User: The target is a cupin domain-containing protein from the Terrabacteria group. Its site mixes charged side chains with aromatic and aliphatic ones, so how does a 63-residue minibinder cover the greasy parts without stranding a charge?

Target: MKSVQIIPGLAVDEEMFNAAVTGLAEHLPDEHLTWDRFTSESNWTLIPDLDGVGYKAELLLRREAECTAKINLWLGPDLRDGAAPKPHNHPWEFTAFILLGGYTEQRYEVVDGQVTSTTQVHQAGGQNHLPLTTFHEVTAIAEPGRTLTLMVCGAGRKGEWGYIDPESGEFEANQPDPGFRARLVAINPRLR

Starting binder: RDRFEDILDRFIKSESPDLADFLKELEAAVLADPDLSPGEKRRIISDYGDIADAYLEHGYARR

Structure prediction before any mutation:
């Protein structure tokens, strides 16, 4: 199986590429992914957590006003406060199509000040739709470094996302993180 | 380039950031720059776009 390093310490292979092509043909048929694009280091961005550790690599497929689409390669969970639950939502809705591997998600809904939560396990061949009003965390990755998703985002409501207290449901609007850009550039030298 | 950094800074600080508006403004500024080669223009648009996109999804902090 042909394997190519896309970021130091992280590689992709033909199985991952074939899963991505298959997923695009089914869910985003106007997007065409080539092996060269999939294996080019310059097309991937590694996303840091609060400690500056890369937990996800993103390959951009489409960046338009009404639709953003990415391939996500998951290395670890998306936890916004380490071990403590810090559920977040997004300024857009999205659907994630699980192409390889899978992940565990904790979802939170707030209705009339009452918080309900569920654990969901998403596996290859499945999909996960997240509305604007759903808060969540990705708490575990089934096959770190091999879990691959196609994420398709809508336009959404920009700048209206944040966090909830998982016990009370109290909303806390997000604010710009002054350190994020520095952490991003530190693990993606091409972005300086 | 200070102009490209100013465009990105306004996007990052916006209470209602709009990626499409950011990309349109960035592209106009980059294409108008006579000192950049076509390859440099493409790279700058792509790299700043990646920063803005990552920031939109991941760059907002908890209070």
């Amino acid at each position: 199986m042909k394997s190519v390093q896309i970021i130091p310490g992280l590689a992709v292979d033909e199985e991952m590429f074939n899963a991505a092509v298959t997923g695009l043909a089914e869910h985003l048929p106007d997007e065409h992914l080539t092996w060269d694009r999939f294996t080019s280091e310059s097309n991937w961005t590694l996303i840091p957590d609060l400690d500056g550790v890369g937990y996800k690599a993103e390959l951009l497929l489409r960046r338009e006003a009404e639709c953003t689409a990415k391939i996500n390669l998951w290395l670890g969970p998306d936890l916004r406060d380490g071990a403590a639950p810090k559920p977040h939502n997004h300024p857009w809705e999205f659907t994630a199509f699980i192409l390889l591997g899978g992940y565990t998600e904790q979802r939170y809904e707030v209705v009339d000040g009452q918080v309900t939560s569920t654990t969901q396990v998403h596996q290859a061949g499945g999909q996960n739709h997240l509305p604007l009003t759903t808060f969540h965390e990705v708490t575990a990755i089934a096959e770190p470094g091999r879990t691959l998703t196609l994420m398709v985002c809508g336009a959404g409501r920009k700048g209206e996302w944040g966090y909830i207290d998982p016990e009370s449901g109290e909303f806390e609007a997000n604010q710009p993180d002054p350190g994020f850009r520095a952490r991003l550039v530190a693990i993606n030298p091409r972005l300086r | 380039r200070d102009r490209f950094e100013d465009i990105l800074d306004r996007f990052i600080k916006s209470e209602s950031p709009d990626l499409a508006d950011f990309l349109k403004e960035l592209e106009a500024a980059v294409l108008a720059d006579p000192d950049l080669s076509p390859g440099e223009k493409r790279r700058i648009i792509s790299d700043y776009g990646d920063i803005a996109d990552a920031y939109l999804e991941h760059g907002y902090a908890r209070r």

Model: Each step tests that balance against the incumbent, the best design so far. All structures and changes in binding here are predicted, not measured.

User: How do L23K and Y60L together affect the bound state?

Model: It is predicted to be destabilised. In binder helix 2, K23 trades contact with target R63 for a hydrogen bond to its backbone. On the binder's strand, L60 keeps target W161 and N174 but loses Q175, P176 and the hydrogen bond to Y163. Either mutation could be responsible.

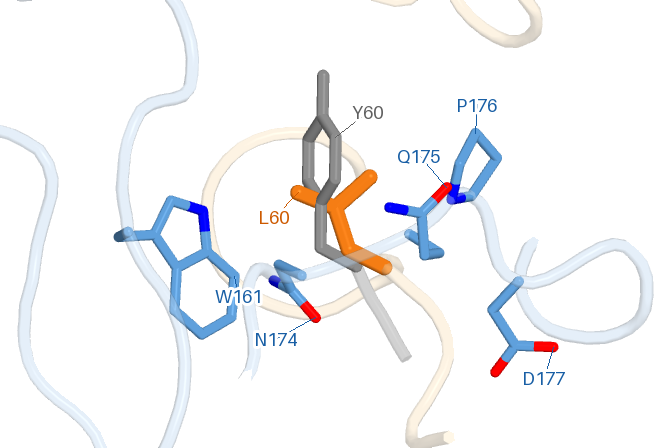
Y60L near target W161, N174 and P176, with the old side chain gray, the new one orange and target residues blue. Throughout, dashed lines are the polar contacts of just the one model drawn; the discussion ignores those that don't recur across predictions.

User: Does D53E make a better binder than the incumbent?

Model: No, they are predicted to be on par. This helix 3 carboxylate still forms salt bridges with target R63 and K70, whose flexible side chains probably accommodate the extra length.

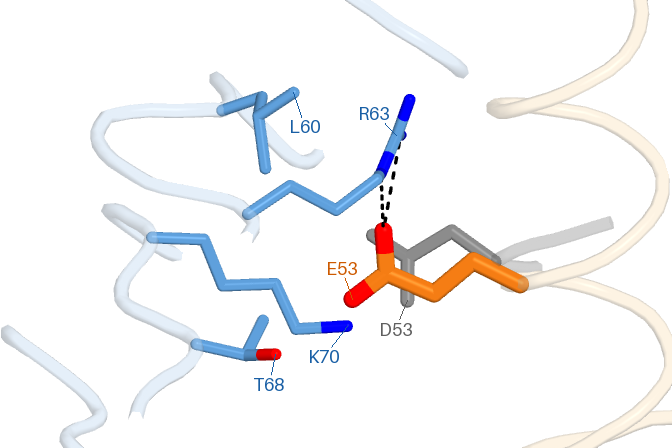
D53E beside target R63 and K70.

User: What is the effect of D50W on binding?

Model: Strongly unfavourable: predicted binding suffers greatly. In helix 3, tryptophan reaches target T45, E58 and L60 but forfeits the salt bridges to R63 and R190. Binder D47 and D53 also lose their bridges to those arginines, suggesting that a charged network is disrupted.

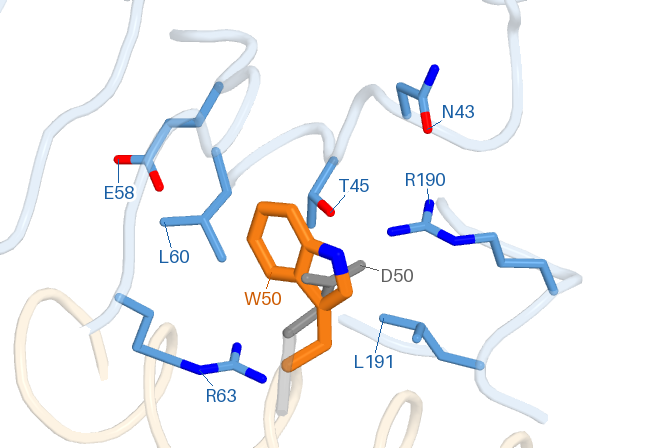
D50W among target T45, L60, R63 and R190.

User: What does D53G do to the bound state?

Model: It is essentially unaltered in the prediction. Glycine gives up the bridges to target R63 and K70, while binder L56 gains contact with target W161. Exposed salt bridges often barely repay the cost of shedding water, which may explain the tolerance.

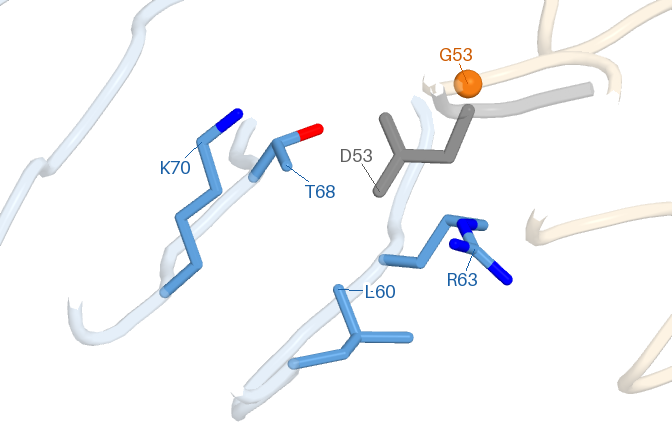
D53G near target R63 and K70.

User: Is the version with I12E and R62D a better binder?

Model: No, it is expected to be comparable. Helix 1's E12 bridges to target R181, and the strand's D62 bridges to target K86 but sits near the like-charged E172. Binder D53 loses its bridge to target R63, so gains and losses may cancel.

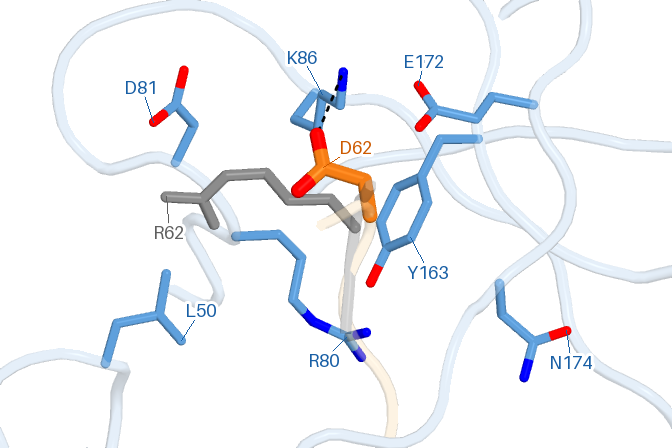
R62D near target K86, Y163 and E172.

User: Characterise the effect of A61H.

Model: Neutral: predicted binding holds. Alanine forms a backbone hydrogen bond with target Q175 and touches D177, whereas histidine only grazes them. The contacts do not explain why this costs so little.

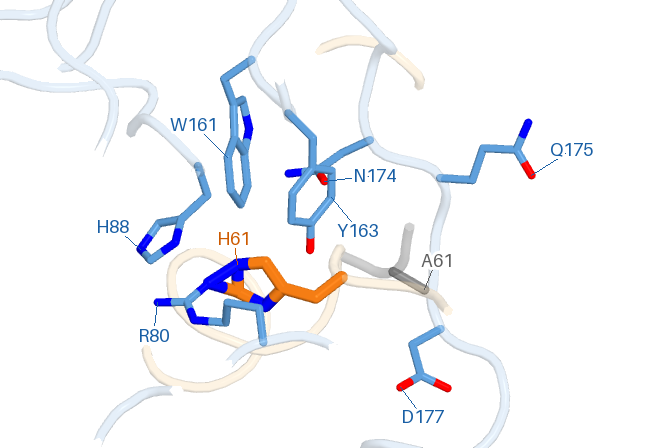
A61H beside target Q175 and D177.

User: How does the bound state respond to I51L with Y60T?

Model: The model has it destabilised. In helix 3, L51 keeps target L191 but loses L184. T60 hydrogen-bonds to target Y163 yet misses Q175 and P176. Both replacements of binder Y60 shorten its reach, hinting that the ring matters, though neither comes alone.

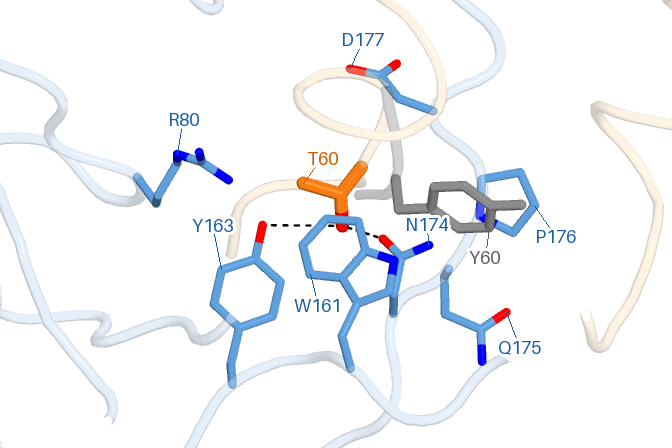
Y60T near target W161, Y163, Q175 and P176.

User: Does A54Y give a better binder?

Model: No, a far poorer one is predicted. Alanine in helix 3 nestles against target F180 and L184. Tyrosine adds I47, E58 and a hydrogen bond to T45, but binder D53 loses target K70. The ring probably overfills a snug space.

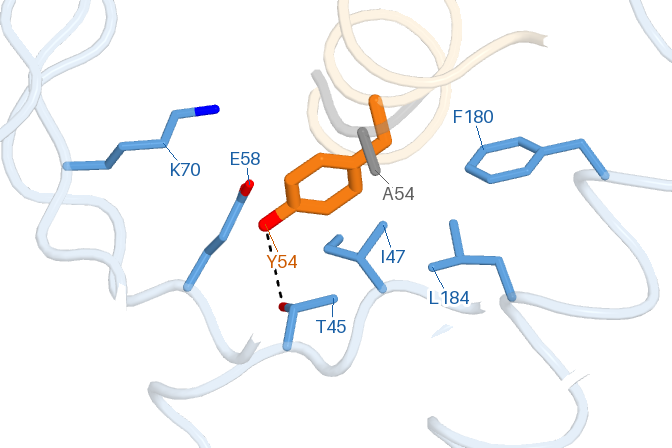
A54Y among target T45, I47, F180 and L184.

User: What effect does L8Q have?

Model: Unfavourable: modelled binding suffers. Leucine in helix 1 rests against target R181; glutamine hydrogen-bonds to it instead, and binder E5 loses its bridge there. Nonpolar contact along the arginine's stem seems to suit this position better.

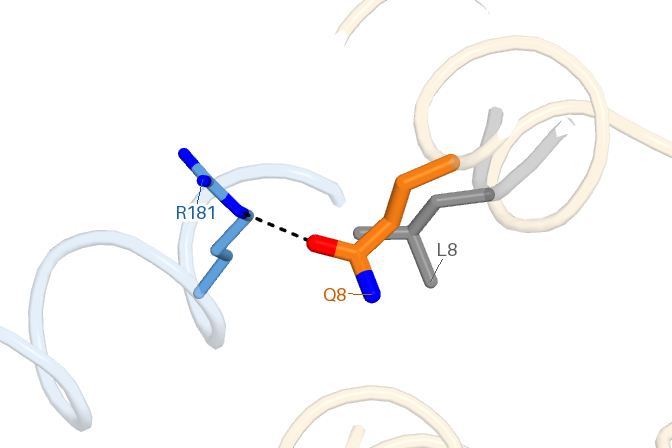
L8Q beside target R181.

User: What happens to the bound state with E5Y and E57N?

Model: It is computed to be less stable. Y5 in helix 1 touches target R181 without a salt bridge. N57 in helix 3 keeps target W92 and gains a backbone hydrogen bond to R80, but loses the bridges to K56 and K70. Either lost charge might matter.

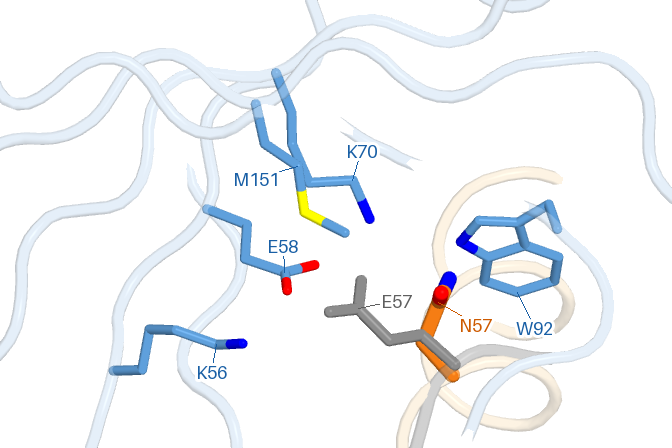
E57N near target K56, K70 and W92.

User: Do E5L and L8V make a better binder?

Model: No, the prediction is much poorer. L5 loses the salt bridge and scarcely reaches target R181, while the shorter V8 makes no lasting contact. Together they apparently release helix 1's hold on that arginine.

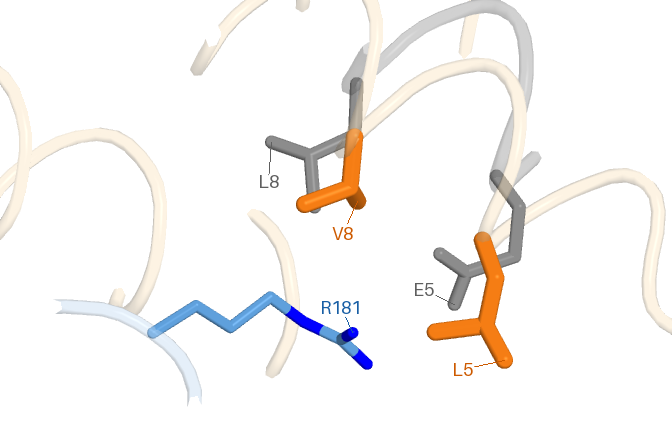
E5L and L8V beside target R181.

User: Characterise G49E combined with R63M.

Model: Unfavourable: binding is expected to weaken. The binder's terminal M63 preserves contacts with target E172 and Q175. In helix 3, E49 loses glycine's backbone hydrogen bond to target R63, and binder L23 and D50 also lose their interactions with that arginine. This points toward G49E, without isolating it.

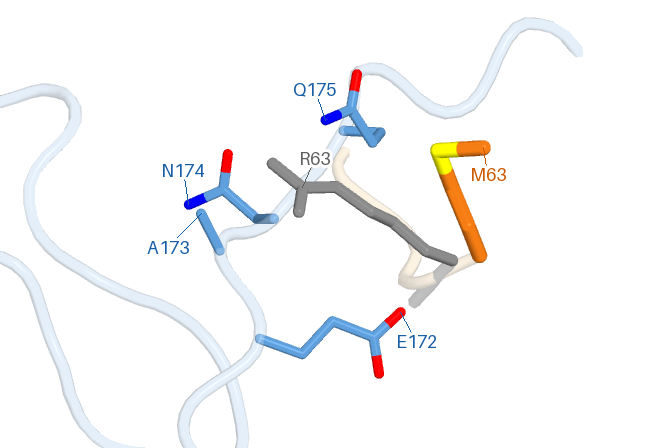
Binder R63M near target E172 and Q175.

User: How do A20L and L56F affect the bound state?

Model: Its predicted stability is about the same. L20 in helix 2 still meets target A65, and F56 in helix 3 keeps target P91 and adds W92. There seems to be room for bulk, but little reward.

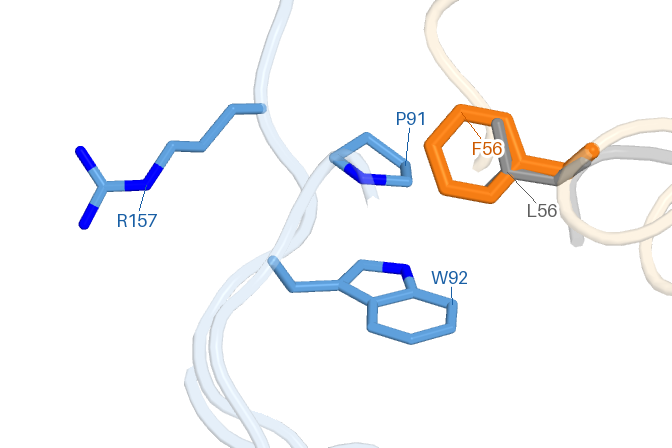
L56F beside target P91 and W92.

User: Does R62K give a better binder?

Model: Yes, it is predicted to be better, and becomes the incumbent. Lysine remains near the like-charged target K86, but adds contact with Y163 and a salt bridge to E172, a plausible source of the gain. The binder's S16 and P17 also pick up target G159 and W161, respectively.

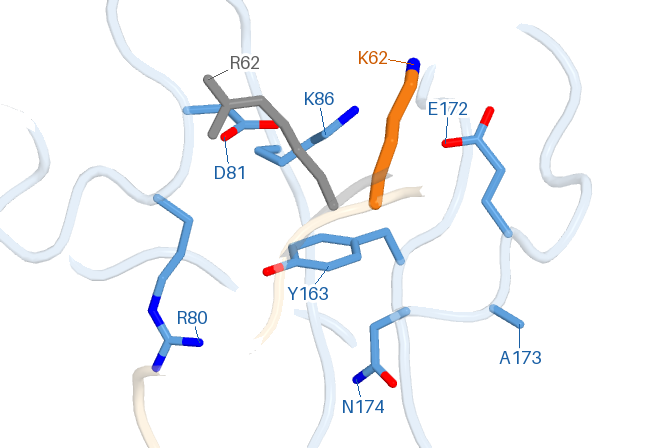
R62K among target K86, Y163 and E172.

User: What is the effect of D18E on this incumbent?

Model: Unfavourable: computed binding suffers. Aspartate in this binder loop lies against target K158, which glutamate merely brushes. The binder also loses its links from S16 to G159, P17 to W161 and D21 to K158, so the longer side chain may unseat the loop.

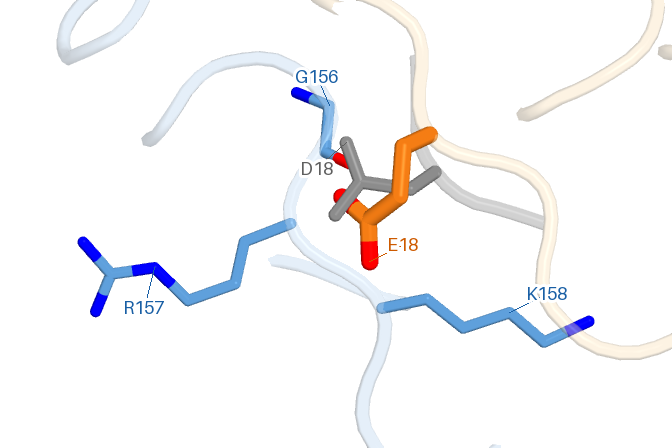
D18E near target G156, R157 and K158.

User: What do S16H and E57R do to the bound state?

Model: The model leaves it about as stable. H16 loses the loop's hydrogen bond to target G159. R57 gives up the bridges to target K56 and K70, but touches T68 and W92 and escapes repulsion from E58. That may compensate, and it cautions against blaming the earlier loss on E57N.

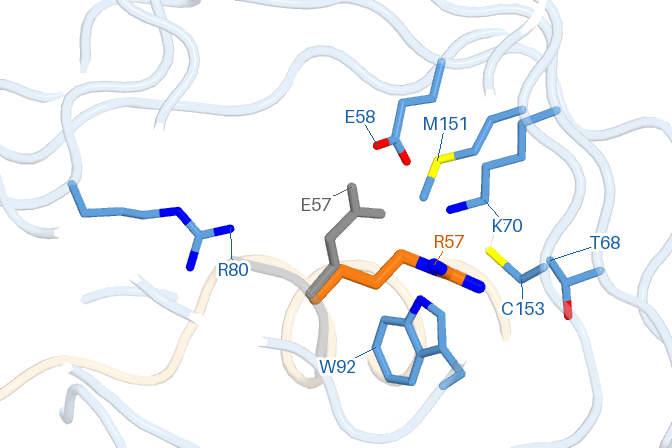
E57R among target E58, T68, K70 and W92.

User: Is the version with H58Y and A61V a better binder?

Model: Yes, it is the better predicted binder and the new incumbent. At the end of helix 3, Y58 keeps target I47, F180 and the hydrogen bond to E58, swaps a hydrogen bond to target Y55 for one to K56, and reaches R80. V61 retains the backbone bond to target Q175 and adds contact with D177. Binder E57 loses its bridge to K56. Fuller packing probably helps, but the credit cannot be divided.

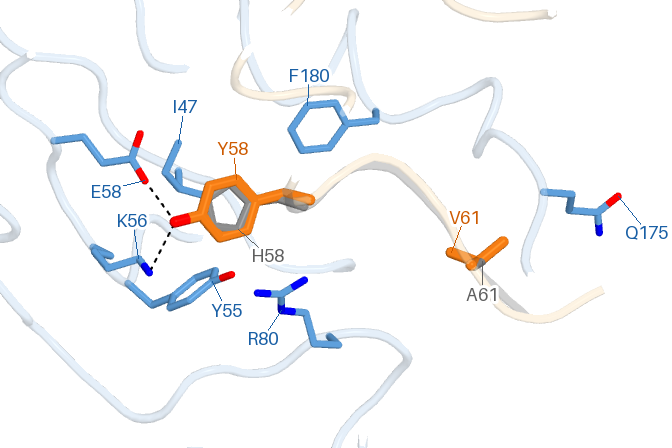
H58Y and A61V near target I47, K56, E58, Q175 and F180.

User: Which design is best overall?

Model: The one carrying R62K, H58Y and A61V, which is predicted to bind better than the start and has a confidently modelled interface.

Final binder: RDRFEDILDRFIKSESPDLADFLKELEAAVLADPDLSPGEKRRIISDYGDIADAYLEYGYVKR

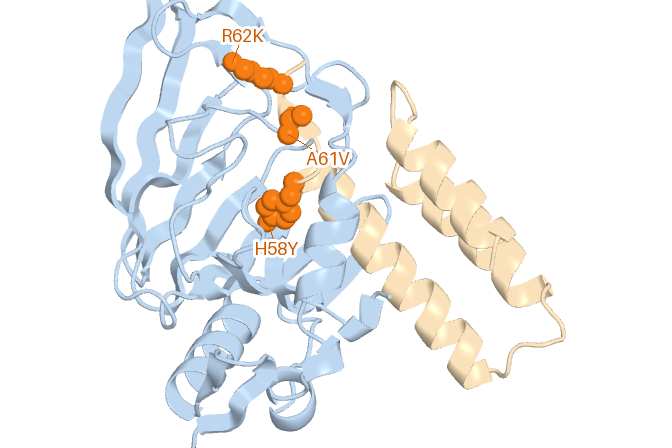
The final complex, with the target pale blue, the binder pale orange and side chains that differ from the start as orange spheres.

User: What does this target want from a binder?

Model: The predictions favour acidic D50 between target R63 and R190, small A54 against target F180 and L184, and nonpolar L8 along target R181. They also favour short D18 by target K158, K62 within reach of target E172, and Y58 together with V61 beside target F180 and Q175.

Paired mutations suggest, less firmly, keeping the binder's acidic E5, compact G49, branched I51 and aromatic Y60. Binder positions 20, 53 and 56 appear tolerant. The predictions argue against large rings at 50 or 54, lengthening D18 and loosening the hold on target R181. Added contacts alone do not promise better predicted binding, especially when they displace neighbouring interactions.